# Reshaping a nanobody against a fungal protein-tyrosine phosphatase

The surface covered by this nanobody belongs to a protein-tyrosine phosphatase from Dikarya. It combines helices bearing acidic and nonpolar side chains with loops that expose their backbone to hydrogen bonding.

Target sequence: MVKRKKAQASAKQPSDAASVILPGALFLGPCSSASSAPFLTAKSINHVLSIGSTPSPKVEGVTYHRLSLNDSITSSITTTVDAATKIIEATLCSNKGRERILVHCSAGVSRSPTVVCGYLMKEHGMTLKAALGLIICARTQASPNPGFLSQLKQLEITLLGSSTVDINELPRRETDRLALFNEDSDDDDKEEAQSVDTATHRNKQ

Starting nanobody: EVQLVESGGGLVQAGESLRLSCAASGSVSSMSLAGWYRQPPGKQREGVAAITIKGRISYAESVKGRFAISKANAKNTVYLQMNSLRPEDTAVYYCKVYGRSGNYWGQGTQVTVSS

Computed backbone of the complex, before any changes:
Amino acid sequence: MVKRKKAQASAKQPSDAASVILPGALFLGPCSSASSAPFLTAKSINHVLSIGSTPSPKVEGVTYHRLSLNDSITSSITTTVDAATKIIEATLCSNKGRERILVHCSAGVSRSPTVVCGYLMKEHGMTLKAALGLIICARTQASPNPGFLSQLKQLEITLLGSSTVDINELPRRETDRLALFNEDSDDDDKEEAQSVDTATHRNKQ
Amino acid sequence: EVQLVESGGGLVQAGESLRLSCAASGSVSSMSLAGWYRQPPGKQREGVAAITIKGRISYAESVKGRFAISKANAKNTVYLQMNSLRPEDTAVYYCKVYGRSGNYWGQGTQVTVSS
């Protein structure tokens, strides 16, 4: 799969921008996004959930929530994921669904992706492969540490009785992580030969 | 194996409407989230709209109020109604489904909005 983020002439890039998980609702990013008035205002984000790191300065008019989690393979995620799920859902159900939340840690690589992954699994019944796929597609830097991955695998078994991710450690390269989650519009069965067929659809019987 | 087939794209004038469909074949009974993404010419793919199994709908700010996502579970189909189209909406539109059987992209359908 070609990474669509790389070849774009008009795409804005600093690499530390927050990523969209649920459009207009749930964002995932680094600590710098949590203290950026221009970013938070532009996205109308009025809630920030900090995982372990503490943003400074805090932006006026934004409600800040904080939960502890060390980025260690031995840190337990259960209490933090449970608390985060309640905060995220309370926010997204508030004010007729108009509230928007950024979940962040220091770099938006390990702790906050883990917490958001757990949220998606607990609240929306997503398998681990589906939840990580959504997160990594939106934010290719996302890479929960192996201890977090192990606990997310156990969470999936507990919630859903499934085991959709076989590896014990996510690949170091972003492209390899993306490939694990079947992200390409050029599906192997279809091999992009039909990308020009605007009036035609494939109907497999 | 699940296959997604998008349809409904085409060339339209600014201000007009299009309705995109994404029909899933195969077993999609455990769909957790379905969404529409788009890739404008020369730009990165971006999320447009999502609908979860719990019925939560979310939209990118640039399309809120103009686009509507929906699904027909009996038909295993996700729709994107696109109203008040603008040249900036020109893109290849993709549906994506996240579910127990895996994560699947559609092939994409071109939407071109001329001024």
């Amino acid at each position: 799969m070609v990474k669509r983020k790389k070849a774009q002439a008009s795409a804005k890039q600093p690499s530390d921008a927050a990523s969209v998980i649920l459009p207009g609702a749930l964002f995932l990013g680094p600590c710098s996004s949590a203290s950026s008035a221009p970013f938070l205002t532009a996205k109308s984000i009025n809630h920030v959930l900090s995982i372990g790191s503490t943003p400074s300065p805090k932006v006026e008019g934004v409600t800040y929530h904080r939960l502890s989690l060390n980025d260690s393979i031995t840190s337990s995620i259960t209490t933090t994921v449970d608390a985060a799920t309640k905060i995220i859902e309370a926010t997204l159900c508030s004010n007729k669904g108009r509230e928007r939340i950024l979940v962040h840690c220091s770099a938006g690589v390990s702790r906050s992706p883990t917490v958001v992954c757990g949220y998606l699994m607990k609240e929306h019944g997503m398998t681990l492969k589906a939840a990580l796929g959504l997160i990594i597609c939106a934010r290719t830097q996302a890479s929960p540490n192996p201890g977090f991955l192990s606990q997310l695998k156990q969470l999936e078994i507990t919630l859903l009785g499934s085991s959709t991710v076989d590896i014990n450690e996510l690949p170091r390269r972003e492209t390899d992580r993306l490939a694990l989650f079947n992200e390409d519009s050029d599906d192997d069965d279809k091999e992009e030969a039909q990308s020009v067929d605007t009036a035609t659809h494939r109907n497999k019987q | 194996e699940v296959q997604l087939v998008e349809s409904g794209g085409g060339l339209v004038q600014a201000g007009e409407s299009l309705r995109l469909s994404c029909a899933a074949s195969g077993s999609v009974s455990s769909m957790s989230l379905a969404g529409w993404y788009r890739q404008p010419p020369g730009k990165q793919r971006e999320g447009v709209a999502a609908i979860t199994i719990k019925g939560r709908i979310s939209y990118a700010e640039s399309v809120k109020g103009r686009f509507a996502i929906s699904k027909a579970n009996a038909k295993n189909t996700v729709y994107l109604q696109m109203n008040s189209l603008r040249p900036e909406d020109t893109a290849v539109y993709y549906c994506k489904v996240y579910g127990r059987s895996g994560n699947y992209w559609g092939q994409g359908t071109q939407v071109t909005v001329s001024s």

Residues are numbered sequentially along each chain, not by an antibody convention. At the outset, CDR2 lay against the target's Pro23, Glu89, Glu123 and His124, while CDR1 and CDR3 covered the stretch from Gly125 to Leu134, with CDR3 also reaching Glu183.

All structures and outcomes described here came from computation, and none was measured experimentally. Each step was made on the incumbent, the best design up to that point, and compared with it. Replacements always refer to the nanobody.

## Step 1: Thr52Gly

Thr52Gly, in CDR2, ranked lower than the starting design. The threonine had rested against the target's His124, which glycine hardly reached. The pose shifted, and in CDR3 Arg100 left the target's Thr127 while Asn103 lost its hydrogen bond to the Lys129 backbone. This small side chain probably helped seat the whole nanobody.

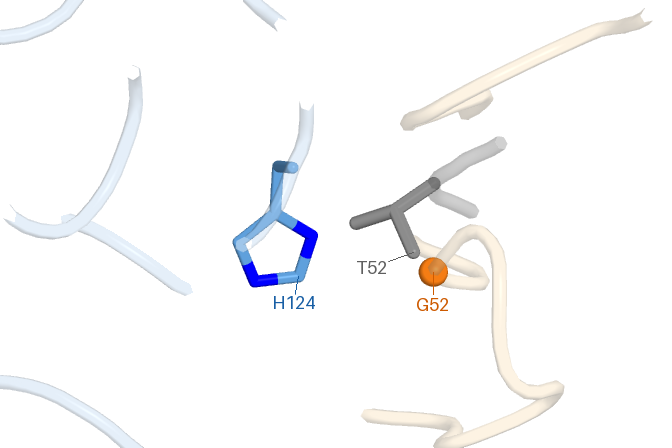
Thr52Gly beside His124, with the old side chain in gray, the new one in orange and target residues in blue. The close-ups each come from a single predicted structure, whose polar contacts are dashed; the description keeps to bonds found in a majority of the models.

## Step 2: Lys54Arg/Tyr98Trp

Pairing Lys54Arg in CDR2 with Tyr98Trp in CDR3 ranked far lower. Lys54 had formed a salt bridge with the target's Glu123, and Tyr98 had lain against Met126, Ala130 and Leu134. The variant could not be placed reliably on the target. Both replacements kept the general chemistry but added bulk, and either may have fitted poorly.

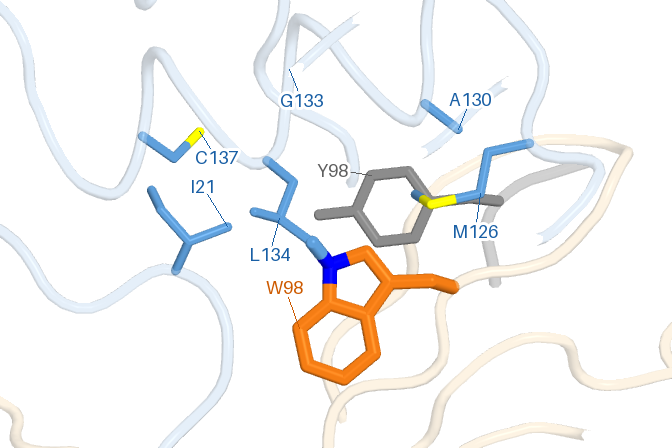
Tyr98Trp among the target's Met126, Ala130, Gly133 and Leu134.

## Step 3: Lys54Gln

Lys54Gln alone also ranked far lower, with no dependable binding mode. Glutamine can donate hydrogen bonds, but it is shorter than lysine and neutral, so it cannot form the salt bridge to the target's Glu123. Lysine's charge and reach probably suited this acidic spot.

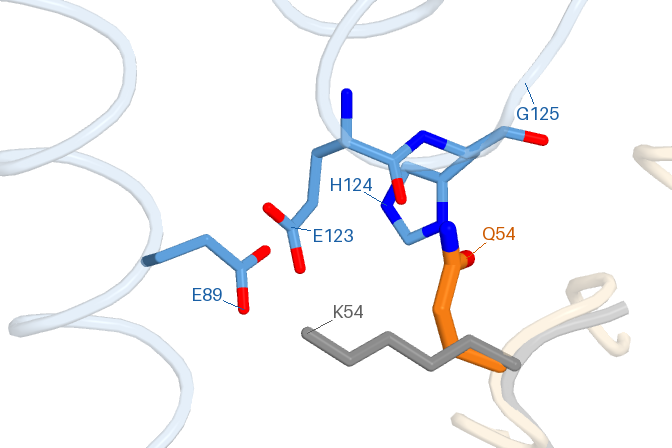
Lys54Gln near the target's Glu89, Glu123 and His124, with the variant laid onto the earlier pose.

## Step 4: Ser32Asn/Arg56Ser

The combination of Ser32Asn in CDR1 and Arg56Ser in CDR2 ranked far lower. Ser32 had hydrogen-bonded to the target's Gly125 backbone and touched Met126, while Arg56 had paired with Glu89. The variant's placement was too uncertain to read new contacts. Losing that salt bridge is a plausible cause, although the asparagine may have contributed.

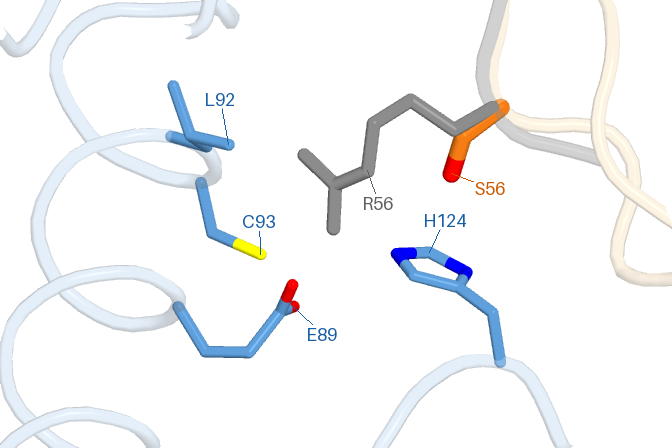
Arg56Ser near the target's Glu89, Leu92, Cys93 and His124, with the variant laid onto the earlier pose.

## Step 5: Lys54Pro/Arg100Glu

With Lys54Pro in CDR2 and Arg100Glu in CDR3, the design ranked far lower. No trustworthy pose emerged. Proline removed the charge facing the target's Glu123 and would constrain the loop, while glutamate reversed the charge beside Thr127. Given step 3, losing Lys54 could have been enough, so little can be concluded about the glutamate.

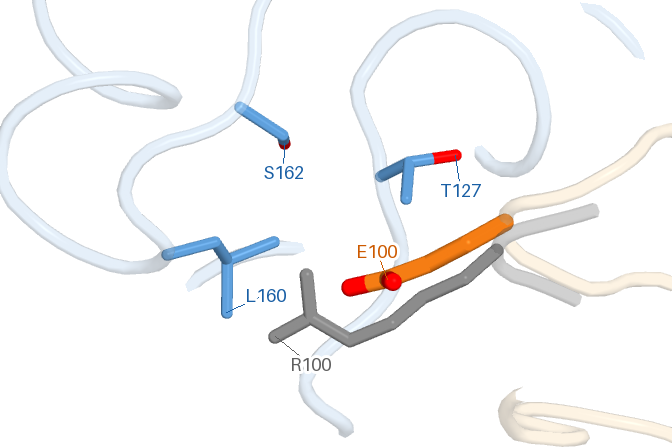
Arg100Glu near the target's Thr127, Leu160 and Ser162, with the variant laid onto the earlier pose.

## Step 6: Ser58Trp

Ser58Trp, in CDR2, ranked higher and became the incumbent. Serine had touched the target's Pro23 and hydrogen-bonded to its backbone, whereas tryptophan spread across Leu22, Pro23, Ala25 and His124. The pose shifted, costing the neighboring Tyr59 its backbone hydrogen bonds with Pro23 and Gly24. Covering this largely nonpolar patch with a ring apparently outweighed the polar contacts given up.

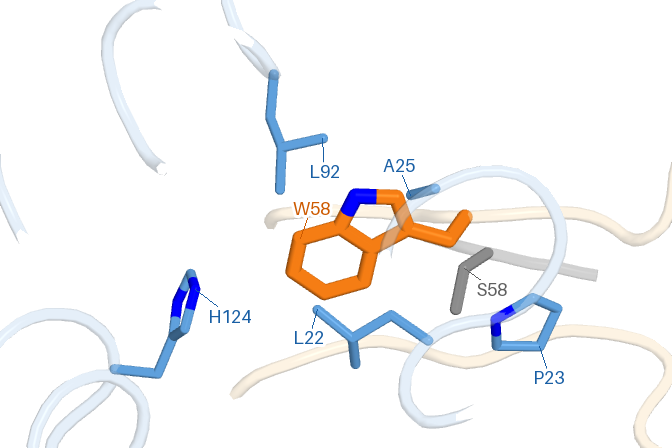
Ser58Trp against the target's Leu22, Pro23, Ala25 and His124.

## Step 7: Ile53Leu/Trp58Tyr

Two CDR2 replacements, Ile53Leu/Trp58Tyr, ranked far higher and were carried forward together. Ile53 had only grazed the target's His124, and leucine made no persistent contact. Tyr58 kept a ring against Leu22, Pro23 and Ala25.

As the pose adjusted, CDR3 gained contacts with the target's Glu183, through a backbone hydrogen bond from Asn103 and packing by Tyr104. The smaller ring may have let the nanobody settle better, but leucine could also have reshaped the loop, so neither can be credited alone.

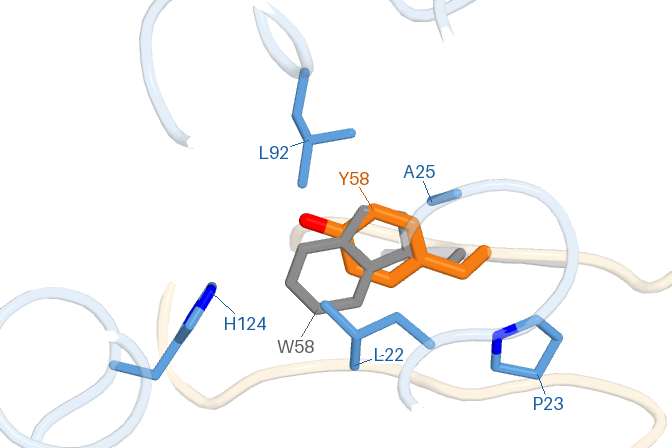
Trp58Tyr beside the target's Leu22, Pro23, Ala25 and His124.

## Step 8: Tyr59Ile/Arg100Gly

Tyr59Ile in CDR2 with Arg100Gly in CDR3 ranked about level with the incumbent and was not retained. Tyr59 had by now recovered its backbone hydrogen bond with the target's Pro23, and isoleucine kept it. Gly100 gave up the contact with Thr127. Elsewhere, Arg56 and Tyr58 gained contacts with His124 while Lys54 lost a hydrogen bond to the Glu123 backbone, changes that may have offset one another.

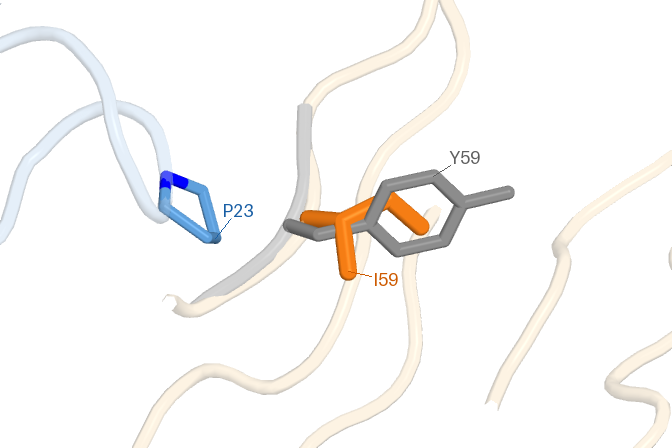
Tyr59Ile beside the target's Pro23, with the old binder laid onto the new pose.

## Step 9: Tyr59Arg

Tyr59Arg left the ranking essentially unchanged, and the incumbent stayed. The backbone bond to the target's Pro23 survived a shift in pose, while Tyr58 again gained a hydrogen bond to His124 and Lys54 lost its bond to the Glu123 backbone. With aromatic, branched and charged residues all accommodated, position 59 seemed to act through its main chain.

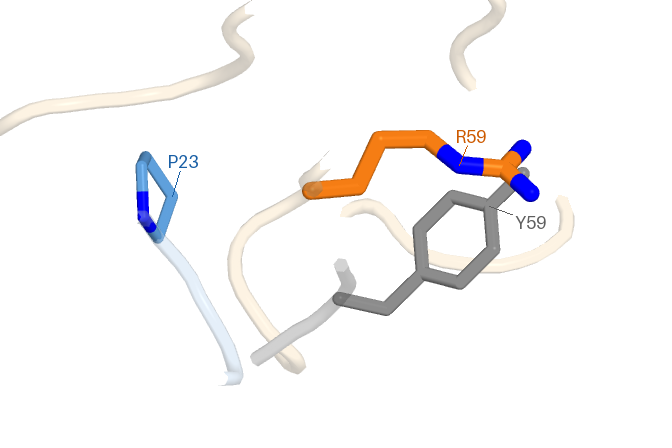
Tyr59Arg beside the target's Pro23.

## Step 10: Ser32Gly/Tyr104Ser

Ser32Gly in CDR1 together with Tyr104Ser in CDR3 ranked far lower. The old side chains had touched the target's Met126 and Glu183, respectively, and neither smaller residue held a contact. The pose moved, Asn103 lost its backbone bond with Glu183, and framework Trp105 left Cys137. The CDR3 edge of the interface appeared to loosen, although the cost cannot be divided between the replacements.

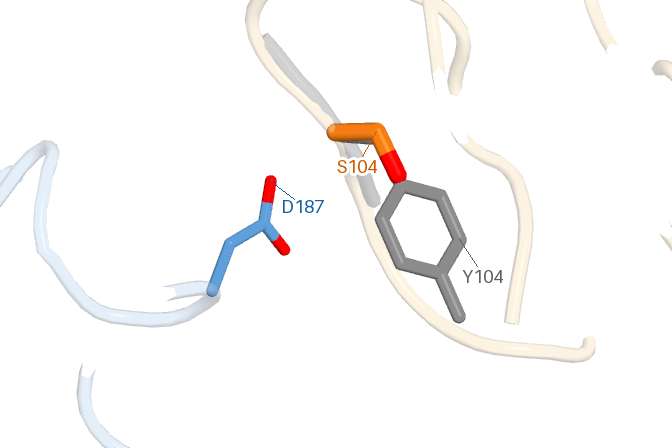
Tyr104Ser near the target's Asp187, with the old binder laid onto the new pose.

## Step 11: Ser32Tyr/Tyr58Ser

Ser32Tyr/Tyr58Ser ranked far lower and yielded no convincing arrangement of the complex. It stripped the CDR2 ring from the target's Leu22, Pro23 and Ala25 and put a bulky CDR1 residue where serine had met Met126. Losing the ring probably hurt. However, the starting design had docked with Ser58, so Tyr32 may have contributed as well.

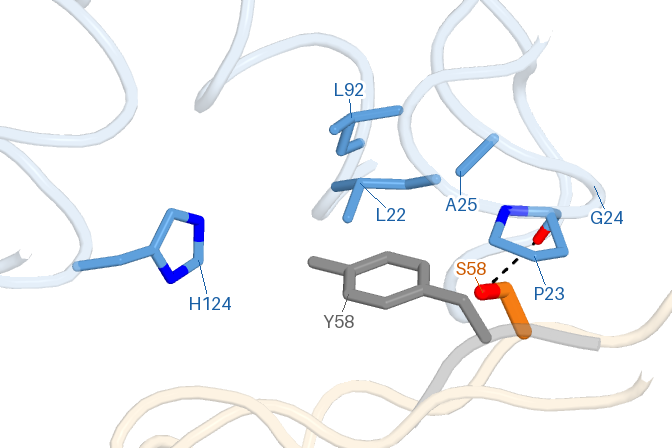
Tyr58Ser by the target's Leu22, Pro23, Ala25 and His124.

## Step 12: Arg56Trp

On its own, Arg56Trp in CDR2 ranked far lower. In the incumbent, the arginine formed salt bridges with both Glu89 and Glu123 of the target. Tryptophan instead leaned on Cys93 in a shifted pose. Taken with step 4, this suggested that the site needed a positive charge, for which nonpolar contact was a poor substitute.

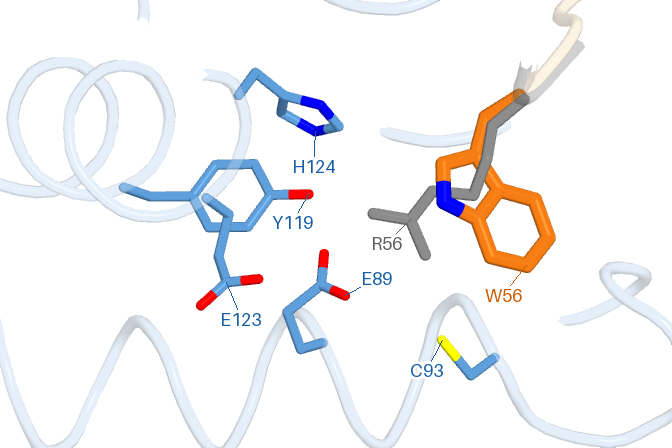
Arg56Trp among the target's Glu89, Cys93, Glu123 and His124.

## Step 13: Asn103Lys

The CDR3 replacement Asn103Lys ranked far lower. Asparagine had hydrogen-bonded to the backbone of the target's Lys129 and Phe181, and its own backbone had bonded with that of Glu183. Lysine merely brushed Asn182, Glu183 and Asp184.

The pose shifted, and Lys96, Tyr104 and Trp105 lost their contacts with the target's Asn182, Glu183 and Cys137, respectively. A new salt bridge from the nanobody's Arg45 to Asp187 did not compensate. The long side chain probably did not fit where asparagine had sat, despite the acidic residues nearby.

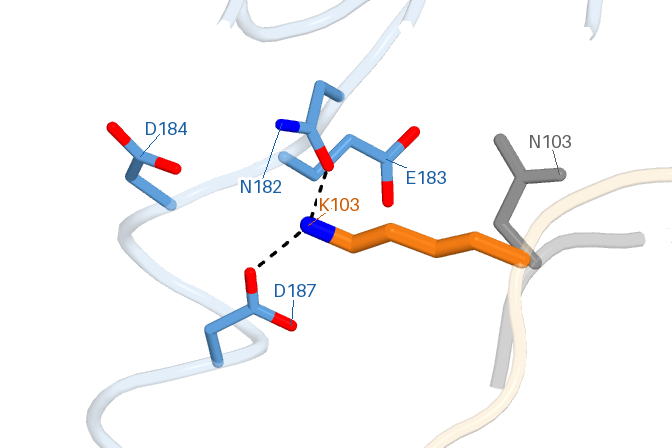
Asn103Lys near the target's Asn182, Glu183 and Asp184, with the old binder laid onto the new pose.

## Step 14: Arg100Gly

Tested alone, Arg100Gly ranked on a par with the incumbent and was not kept. The contact with the target's Thr127 disappeared, as did that between the nanobody's Tyr98 and Met126. In agreement with step 8, this CDR3 arginine appeared to contribute little despite touching the target.

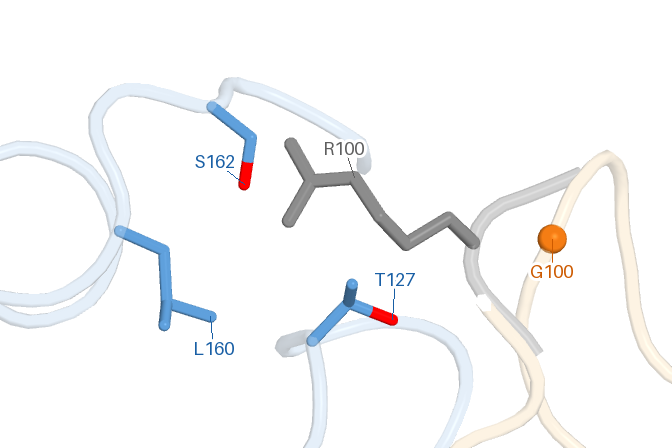
Arg100Gly near the target's Thr127, Leu160 and Ser162.

## Step 15: Ser29Gly/Asn103Ser

Ser29Gly in CDR1 with Asn103Ser in CDR3 ranked about the same, leaving the incumbent in place. Position 29 had no lasting target contact before or after. Ser103 gave up asparagine's hydrogen bonds and only skimmed the target's Phe181 and Glu183, while Lys96 lost its bond to Asn182.

In the shifted pose, the nanobody's Leu33 met Leu22 and its Arg100 backbone bonded to Thr127, perhaps in compensation. The result suggested that lysine's size or charge in step 13 had mattered more than the lost hydrogen bonds, though the accompanying glycine makes the comparison imperfect.

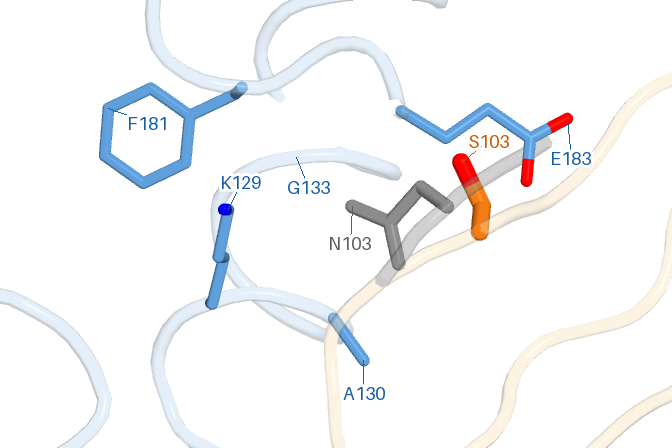
Asn103Ser among the target's Lys129, Ala130, Phe181 and Glu183.

## Step 16: Ser32Glu

Ser32Glu, in CDR1, ranked higher and became the incumbent. Where serine had only touched the target's Met126, glutamate lay along Met126 and Thr127 and hydrogen-bonded to both the backbone and side chain of Thr127. Its length probably brought a good acceptor within reach of these donors.

Elsewhere, Arg56 gained contact with the target's His124 and the nanobody's Arg100 bonded to Ser162, while Tyr98 left Met126. Asparagine, glycine and tyrosine at position 32 had all come with other replacements, so only glutamate received a clean test.

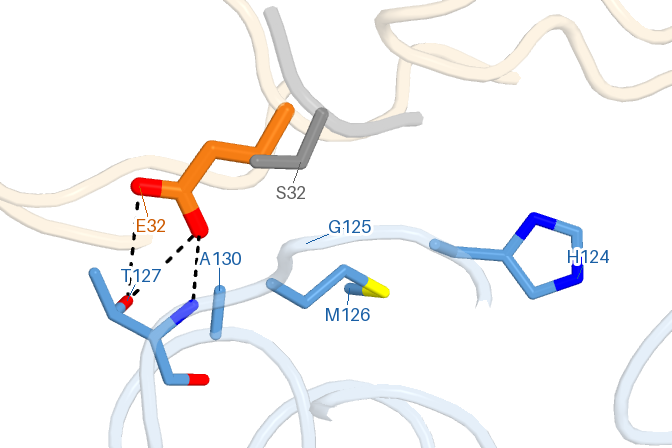
Ser32Glu beside the target's Met126 and Thr127.

## The resulting design

The best design overall came from step 16 and carried Ser32Glu/Ile53Leu/Ser58Tyr relative to the start. It ranked far higher than the starting nanobody, and its interface was predicted with confidence.

Final nanobody: EVQLVESGGGLVQAGESLRLSCAASGSVSSMELAGWYRQPPGKQREGVAAITLKGRIYYAESVKGRFAISKANAKNTVYLQMNSLRPEDTAVYYCKVYGRSGNYWGQGTQVTVSS

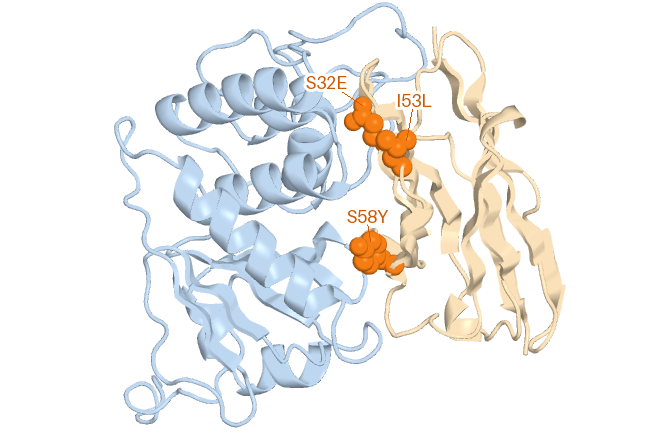
The final complex, with the target in pale blue, the nanobody in pale orange and the side chains that differ from the start as orange spheres.

## What this target wants from a binder

The predictions favor a CDR2 with Lys54 and Arg56 facing the target's acidic Glu89 and Glu123, Thr52 against His124, and an aromatic ring at position 58 over Leu22, Pro23 and Ala25. Tyrosine served best there, in combination with Leu53. In CDR1, they favor glutamate at position 32 to accept hydrogen bonds from the target's Thr127.

In CDR3, the modelled interface rests on Tyr98 against the target's Ala130, Gly133 and Leu134, a compact polar residue at 103, and Tyr104 against Glu183, although neither tyrosine was varied alone. Nanobody positions 59 and 100 appear more forgiving, the former accepting isoleucine or arginine and the latter glycine. The predictions argue against removing the positive charge at 54 or 56, cutting Thr52 down to glycine, or putting a long, basic side chain such as lysine at 103.